A methionine on a helix, with a proline, a phenylalanine and a leucine close by, marked out the site in this design run. The target was a response regulator receiver domain-containing protein from Maritalea mobilis, and the binder was a nanobody of 117 residues. Every structure and outcome here came from computational prediction, and none was measured in an experiment.

Target sequence: MCMTNFISNSVLIVEDDPFVLMDACDAVASLGVECLVASDCESADSILQSRPCSCALLDFDLKQENSVPIAQQLATQGTPFCFVSGRSKQEILAATGFEAPVFTKPVNYAEIAETLLSST

Starting nanobody: QVQLQESGGGLVQAGGSLRLSCKASGITVSKYMMTWYRQAPGKERELVALIFSQGIAGTVDSVKGRFTISRDNVQNTVYLEMNNLKPEDTAVYYCNARRALLREDYWGQGTQVTVSS

Residues are numbered sequentially along each chain, not by an antibody scheme. The methionine was the target's Met22, and its helical neighbours were Pro18, Phe19 and Leu21. The nanobody initially covered this patch with Met33 of CDR1, Leu50, Phe52 and Ile56 of CDR2, and the framework residues Leu47 and Val60. CDR2 also reached the target's Val37 to Ser39, while CDR3 met Asp26, Gly32 and Glu34. Each candidate made one substitution in the working design, the best found up to that point.

## Candidate 1: position 100

With proline in place of Ala100 in CDR3, the modelled interaction became much stronger, and this became the working design. Both alanine and proline only grazed the target's Asp26 and Ala29, so the contacts did not explain the gain.

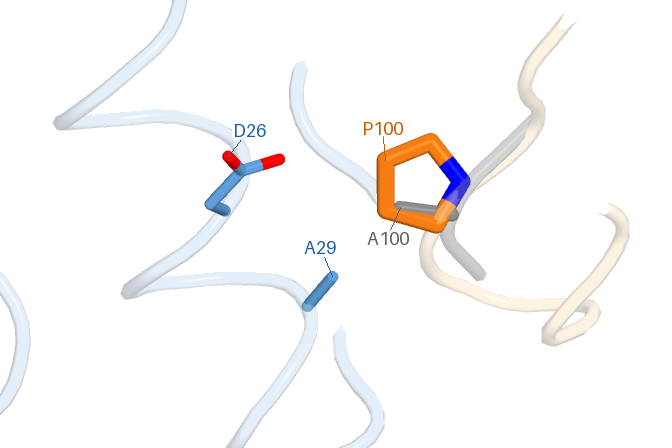
Proline (orange) in place of Ala100 (gray), with the target's Asp26 and Ala29 in blue. Only one of the repeated predictions is pictured each time, with dashes for its possible hydrogen bonds; the text counts only contacts that most of the models share.

## Candidate 2: position 56

Valine in place of Ile56 in CDR2 strengthened the modelled interaction and was carried forward. Isoleucine had lain against the target's Pro18, Leu21, Val37, Ala38 and Ser39, and valine kept all but Pro18 in this model. One carbon smaller but still branched and nonpolar, it may have fitted a tight space more comfortably.

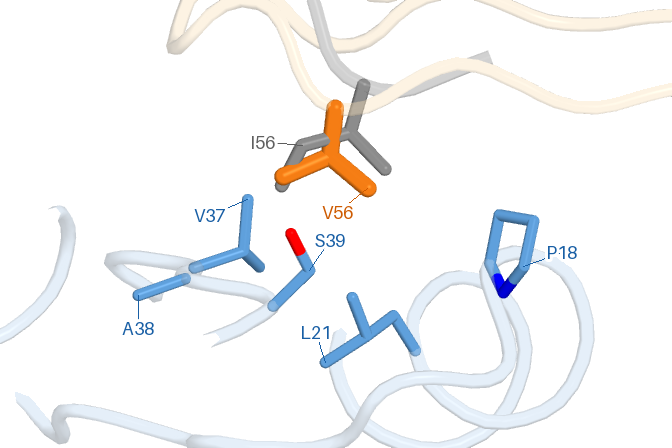
Valine in place of Ile56, with the target's Pro18, Leu21, Val37, Ala38 and Ser39.

## Candidate 3: position 56

Tryptophan in place of Val56 made the modelled interaction far weaker, and valine stayed. The complex could no longer be predicted reliably, leaving no new contacts to interpret. The double ring was probably too large for valine's place between the target's Leu21 and Val37 to Ser39.

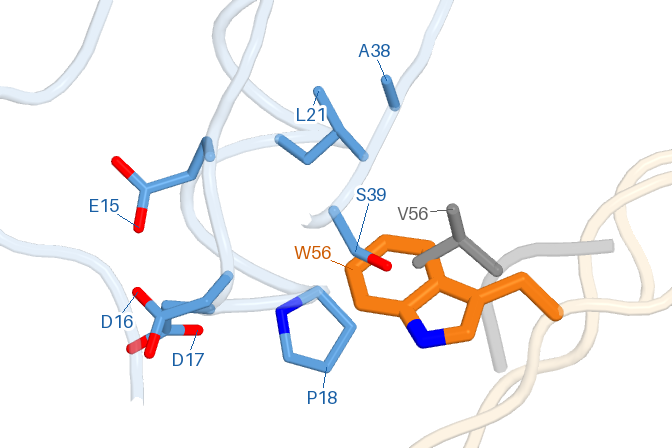
Tryptophan in place of Val56, with target residues including Asp17, Pro18, Leu21 and Ser39.

## Candidate 4: position 101

The modelled interaction was essentially unchanged by methionine in place of Leu101 in CDR3, so leucine remained. Each rested against the target's Gly32, Val33 and Glu34, suggesting that either medium-sized nonpolar side chain could cover this stretch.

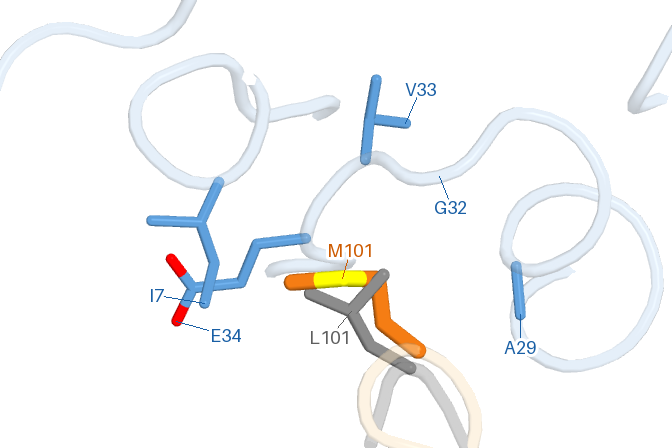
Methionine in place of Leu101, with target residues including Gly32, Val33 and Glu34.

## Candidate 5: position 57

Valine in place of Ala57 in CDR2 left the modelled interaction about level and was not adopted. Neither residue did more than brush the target's Pro18, so the added carbons apparently found little to bury against.

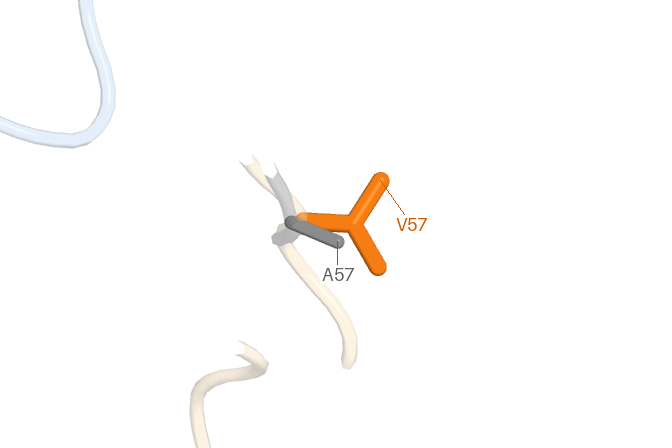
Valine in place of Ala57, with no target residue near enough to be drawn.

## Candidate 6: position 58

Alanine in place of Gly58 in CDR2 weakened the modelled interaction sharply, and glycine was retained. Glycine had skimmed the target's Pro18 and Phe19, whereas alanine pressed against Pro18. Elsewhere, the binder's Leu47 lost contact with the target's Met22, Phe52 with Pro18, and Val56 with Leu21. The binder's Lys64 also came near the target's like-charged Lys63. A single methyl group may have been enough to disturb a close fit.

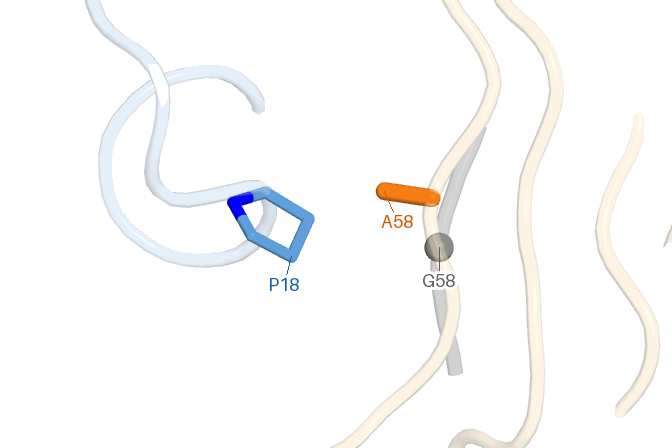
Alanine in place of Gly58, beside the target's Pro18.

## Candidate 7: position 98

With phenylalanine in place of Arg98 in CDR3, the modelled interaction got weaker, so arginine stayed. It had formed a salt bridge with the target's Asp26, which the uncharged ring hardly reached. Leaving that carboxylate without a positive partner was the likely cost.

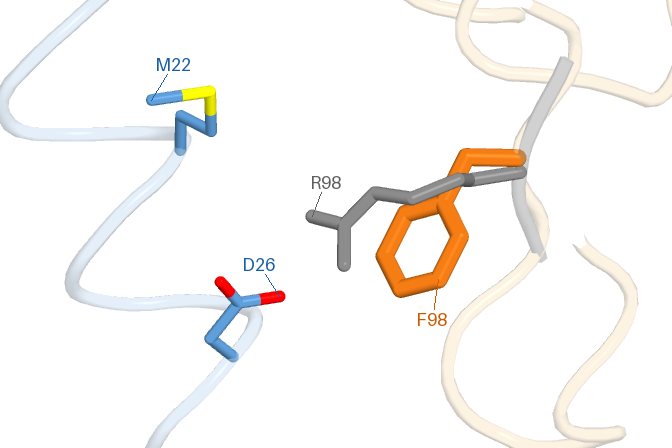
Phenylalanine in place of Arg98, with the target's Met22 and Asp26.

## Candidate 8: position 52

A far weaker modelled interaction followed from lysine in place of Phe52 in CDR2, and the substitution was dropped. Phenylalanine had nestled among the target's Pro18, Leu21, Met22 and Val37, while the lysine variant had no dependable binding arrangement. A flexible, charged chain was presumably a poor match for these nonpolar surroundings.

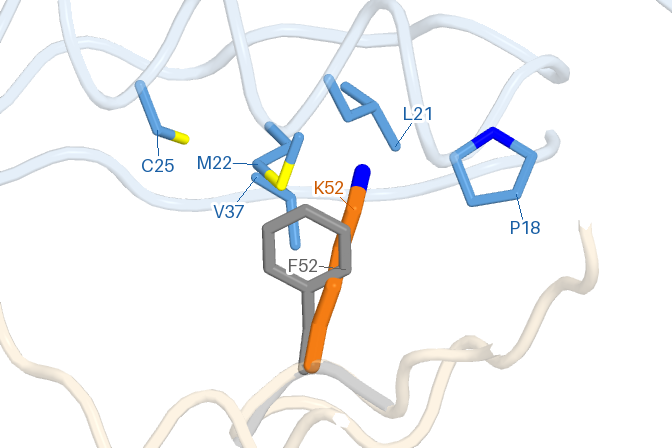
Lysine in place of Phe52, laid onto the earlier design's pose, with target residues including Pro18, Leu21, Met22 and Val37.

## Candidate 9: position 100

Serine in place of Pro100 made no appreciable difference to the modelled interaction, and proline was kept. Serine formed a hydrogen bond to the target's Asp26, which proline had only grazed. That bond may have offset some benefit of proline, but the rigid ring did not appear essential.

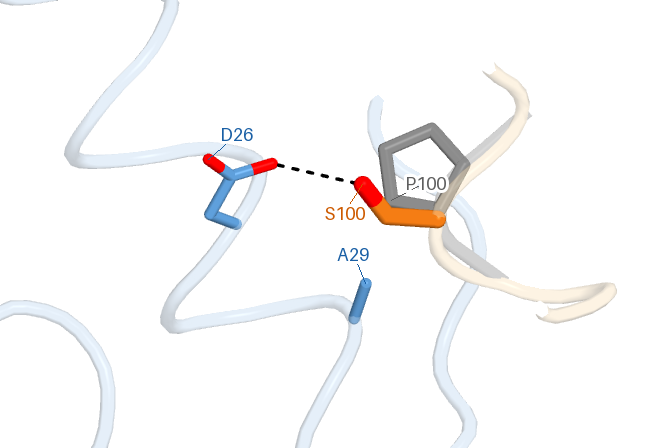
Serine in place of Pro100, with the target's Asp26 and Ala29.

## Candidate 10: position 56

The modelled interaction weakened with phenylalanine in place of Val56, so valine remained. The ring kept the target's Leu21 and Ser39 but exchanged Val37 and Ala38 for Asp17 and Pro18. Like the results with isoleucine and tryptophan, this suggested limited room beside the strand.

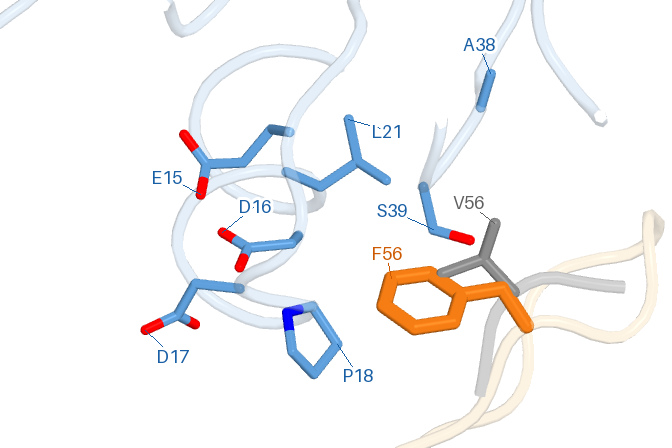
Phenylalanine in place of Val56, with target residues including Asp17, Pro18, Leu21 and Ser39.

## Candidate 11: position 52

Tyrosine in place of Phe52 left the modelled interaction much weaker and was set aside. Phenylalanine's contacts with the target's Pro18, Leu21, Met22 and Val37 gave way to an uncertain placement of the nanobody. The only addition was a hydroxyl, whose bulk or polarity may have been hard to accommodate.

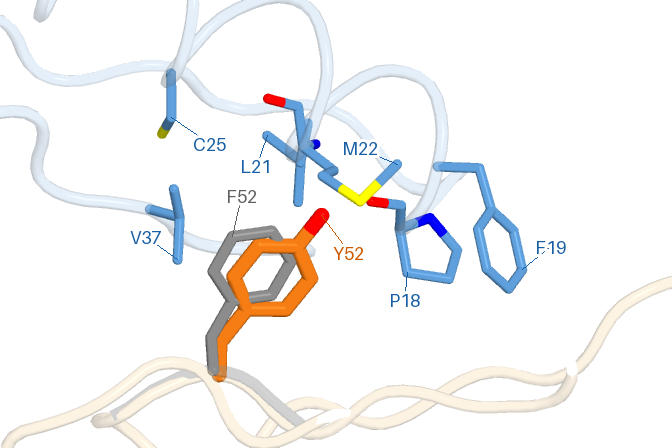
Tyrosine in place of Phe52, laid onto the earlier design's pose, with target residues including Pro18, Leu21, Met22 and Val37.

## Candidate 12: position 33

Arginine in place of Met33 in CDR1 gave a stronger modelled interaction and joined the working design. It preserved methionine's contact with the target's Met22 and added a salt bridge to Asp26, while the binder's Arg98 lost its own bridge to that residue. The gain may have come from one side chain serving two purposes, with its carbon stem against Met22 and its charged tip at Asp26.

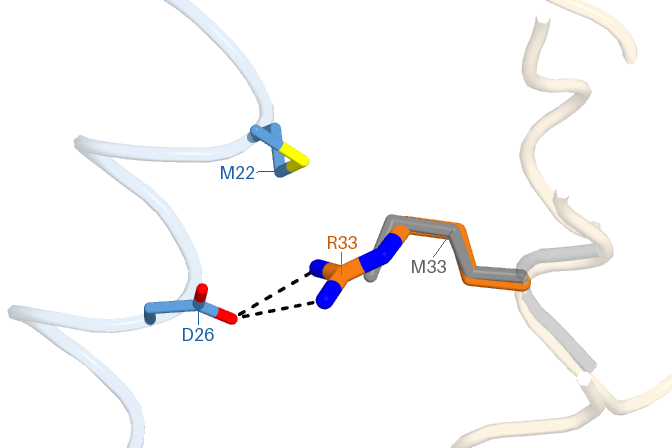
Arginine in place of Met33, with the target's Met22 and Asp26.

## Candidate 13: position 52

Tyrosine in place of Phe52, now alongside Arg33, weakened the modelled interaction, though less severely than before, and phenylalanine stayed. Tyrosine kept the same target neighbours and added hydrogen bonds to the backbone of Pro18 and Met22, but the binder's Val56 lost contact with Leu21. The new bonds apparently did not repay the cost of fitting a hydroxyl there.

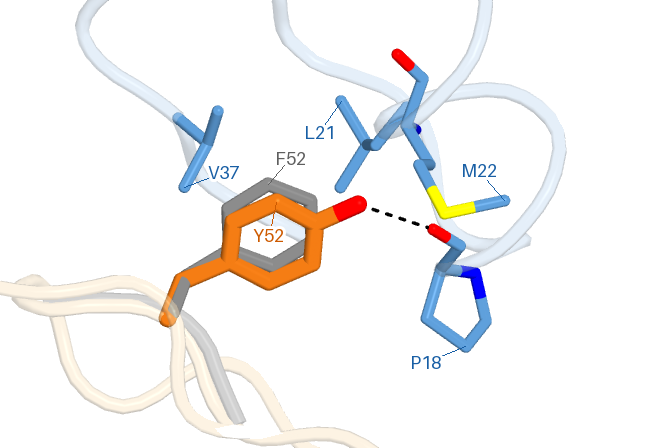
Tyrosine in place of Phe52, with the target's Pro18, Leu21, Met22 and Val37.

## Candidate 14: position 58

On the Arg33 background, alanine in place of Gly58 made the modelled interaction far weaker and was again discarded. Glycine's light touch on the target's Pro18 and Phe19 became firm contact with both. The losses seen earlier did not recur, so they could not be the whole explanation. Crowding against the helix, or a backbone shape that suited glycine, could account for both results.

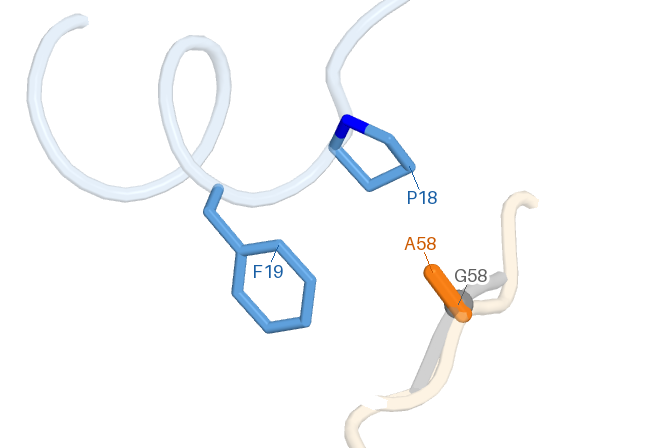
Alanine in place of Gly58, with the target's Pro18 and Phe19.

## Candidate 15: position 54

With leucine in place of Gln54 in CDR2, the modelled interaction became markedly weaker, and glutamine was retained. Glutamine had touched the target's Val37 and Ile47. Leucine kept only Ile47, and the binder's Val56 lost Leu21. Even beside nonpolar partners, glutamine's longer reach seemed to matter more than added hydrophobicity.

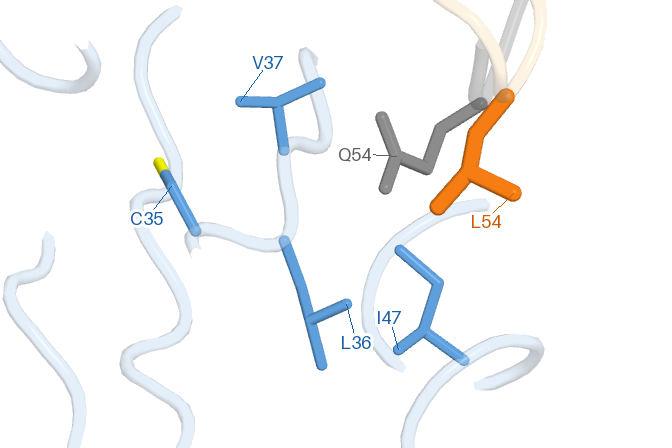
Leucine in place of Gln54, with the target's Cys35, Leu36, Val37 and Ile47.

## Candidate 16: position 52

Tryptophan in place of Phe52 greatly weakened the modelled interaction and was not kept. It retained phenylalanine's partners, reached the target's Cys25 and hydrogen-bonded to the backbone of Pro18, which the binder's Leu50 now also touched. However, the binder's Val56 lost contact with Val37 and Ala38. The larger ring probably won its contacts at the expense of the loop's overall fit.

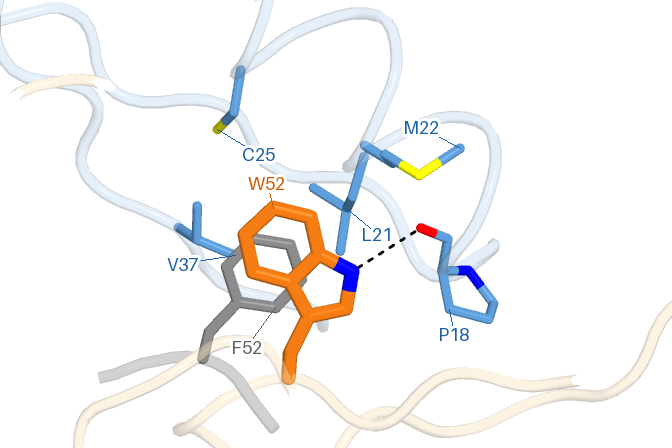
Tryptophan in place of Phe52, with the target's Pro18, Leu21, Met22, Cys25 and Val37.

## Candidate 17: position 57

Valine in place of Ala57, this time with Arg33 present, left the modelled interaction much as it was, and alanine remained. Both again made only glancing contact with the target's Pro18, consistent with a side chain at the margin of the interface.

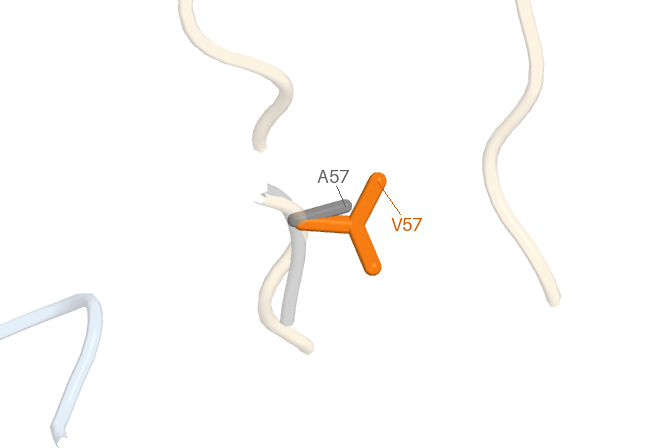
Valine in place of Ala57, with no target residue within drawing range.

## The resulting design

The best design overall was candidate 12, which carried Arg33, Val56 and Pro100. Its modelled interaction was far stronger than that of the starting nanobody, and its interface was predicted with confidence.

Final nanobody: QVQLQESGGGLVQAGGSLRLSCKASGITVSKYRMTWYRQAPGKERELVALIFSQGVAGTVDSVKGRFTISRDNVQNTVYLEMNNLKPEDTAVYYCNARRPLLREDYWGQGTQVTVSS

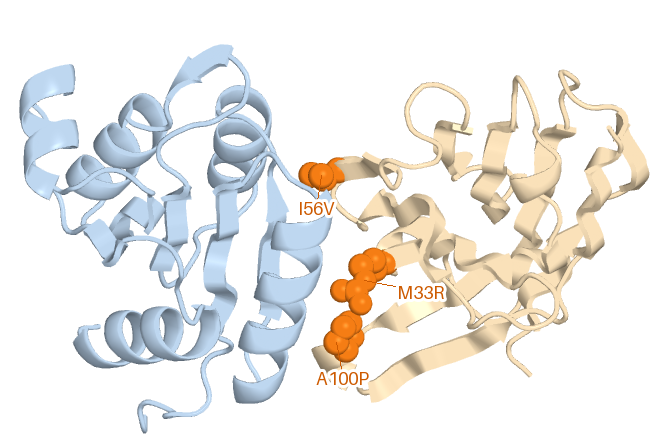
The whole final complex, with the target pale blue, the binder pale orange and the side chains that differ from the start as orange spheres.

## What the predictions favored

The predictions favored a close nonpolar fit over the target's Pro18, Phe19, Leu21, Met22 and Val37. In the binder, this meant phenylalanine at 52, a compact valine at 56 and glycine at 58, with Gln54 reaching the target's Val37 and Ile47. The binder's Leu47, Leu50 and Val60 covered Phe19, although they were never varied.

The target's Asp26 appeared to want a positive partner, best supplied by Arg33, which also lay against Met22. In CDR3, proline or serine suited position 100, and leucine or methionine suited 101. Position 57 accepted alanine or valine.

The choices to avoid, according to the models, were a charge, a hydroxyl or a larger ring at 52, aromatic bulk at 56, leucine at 54, and even a methyl group at 58. Extra contacts and hydrogen bonds did not by themselves improve predicted binding, and the tightly fitted CDR2 generally fared worse with larger side chains where it met the target.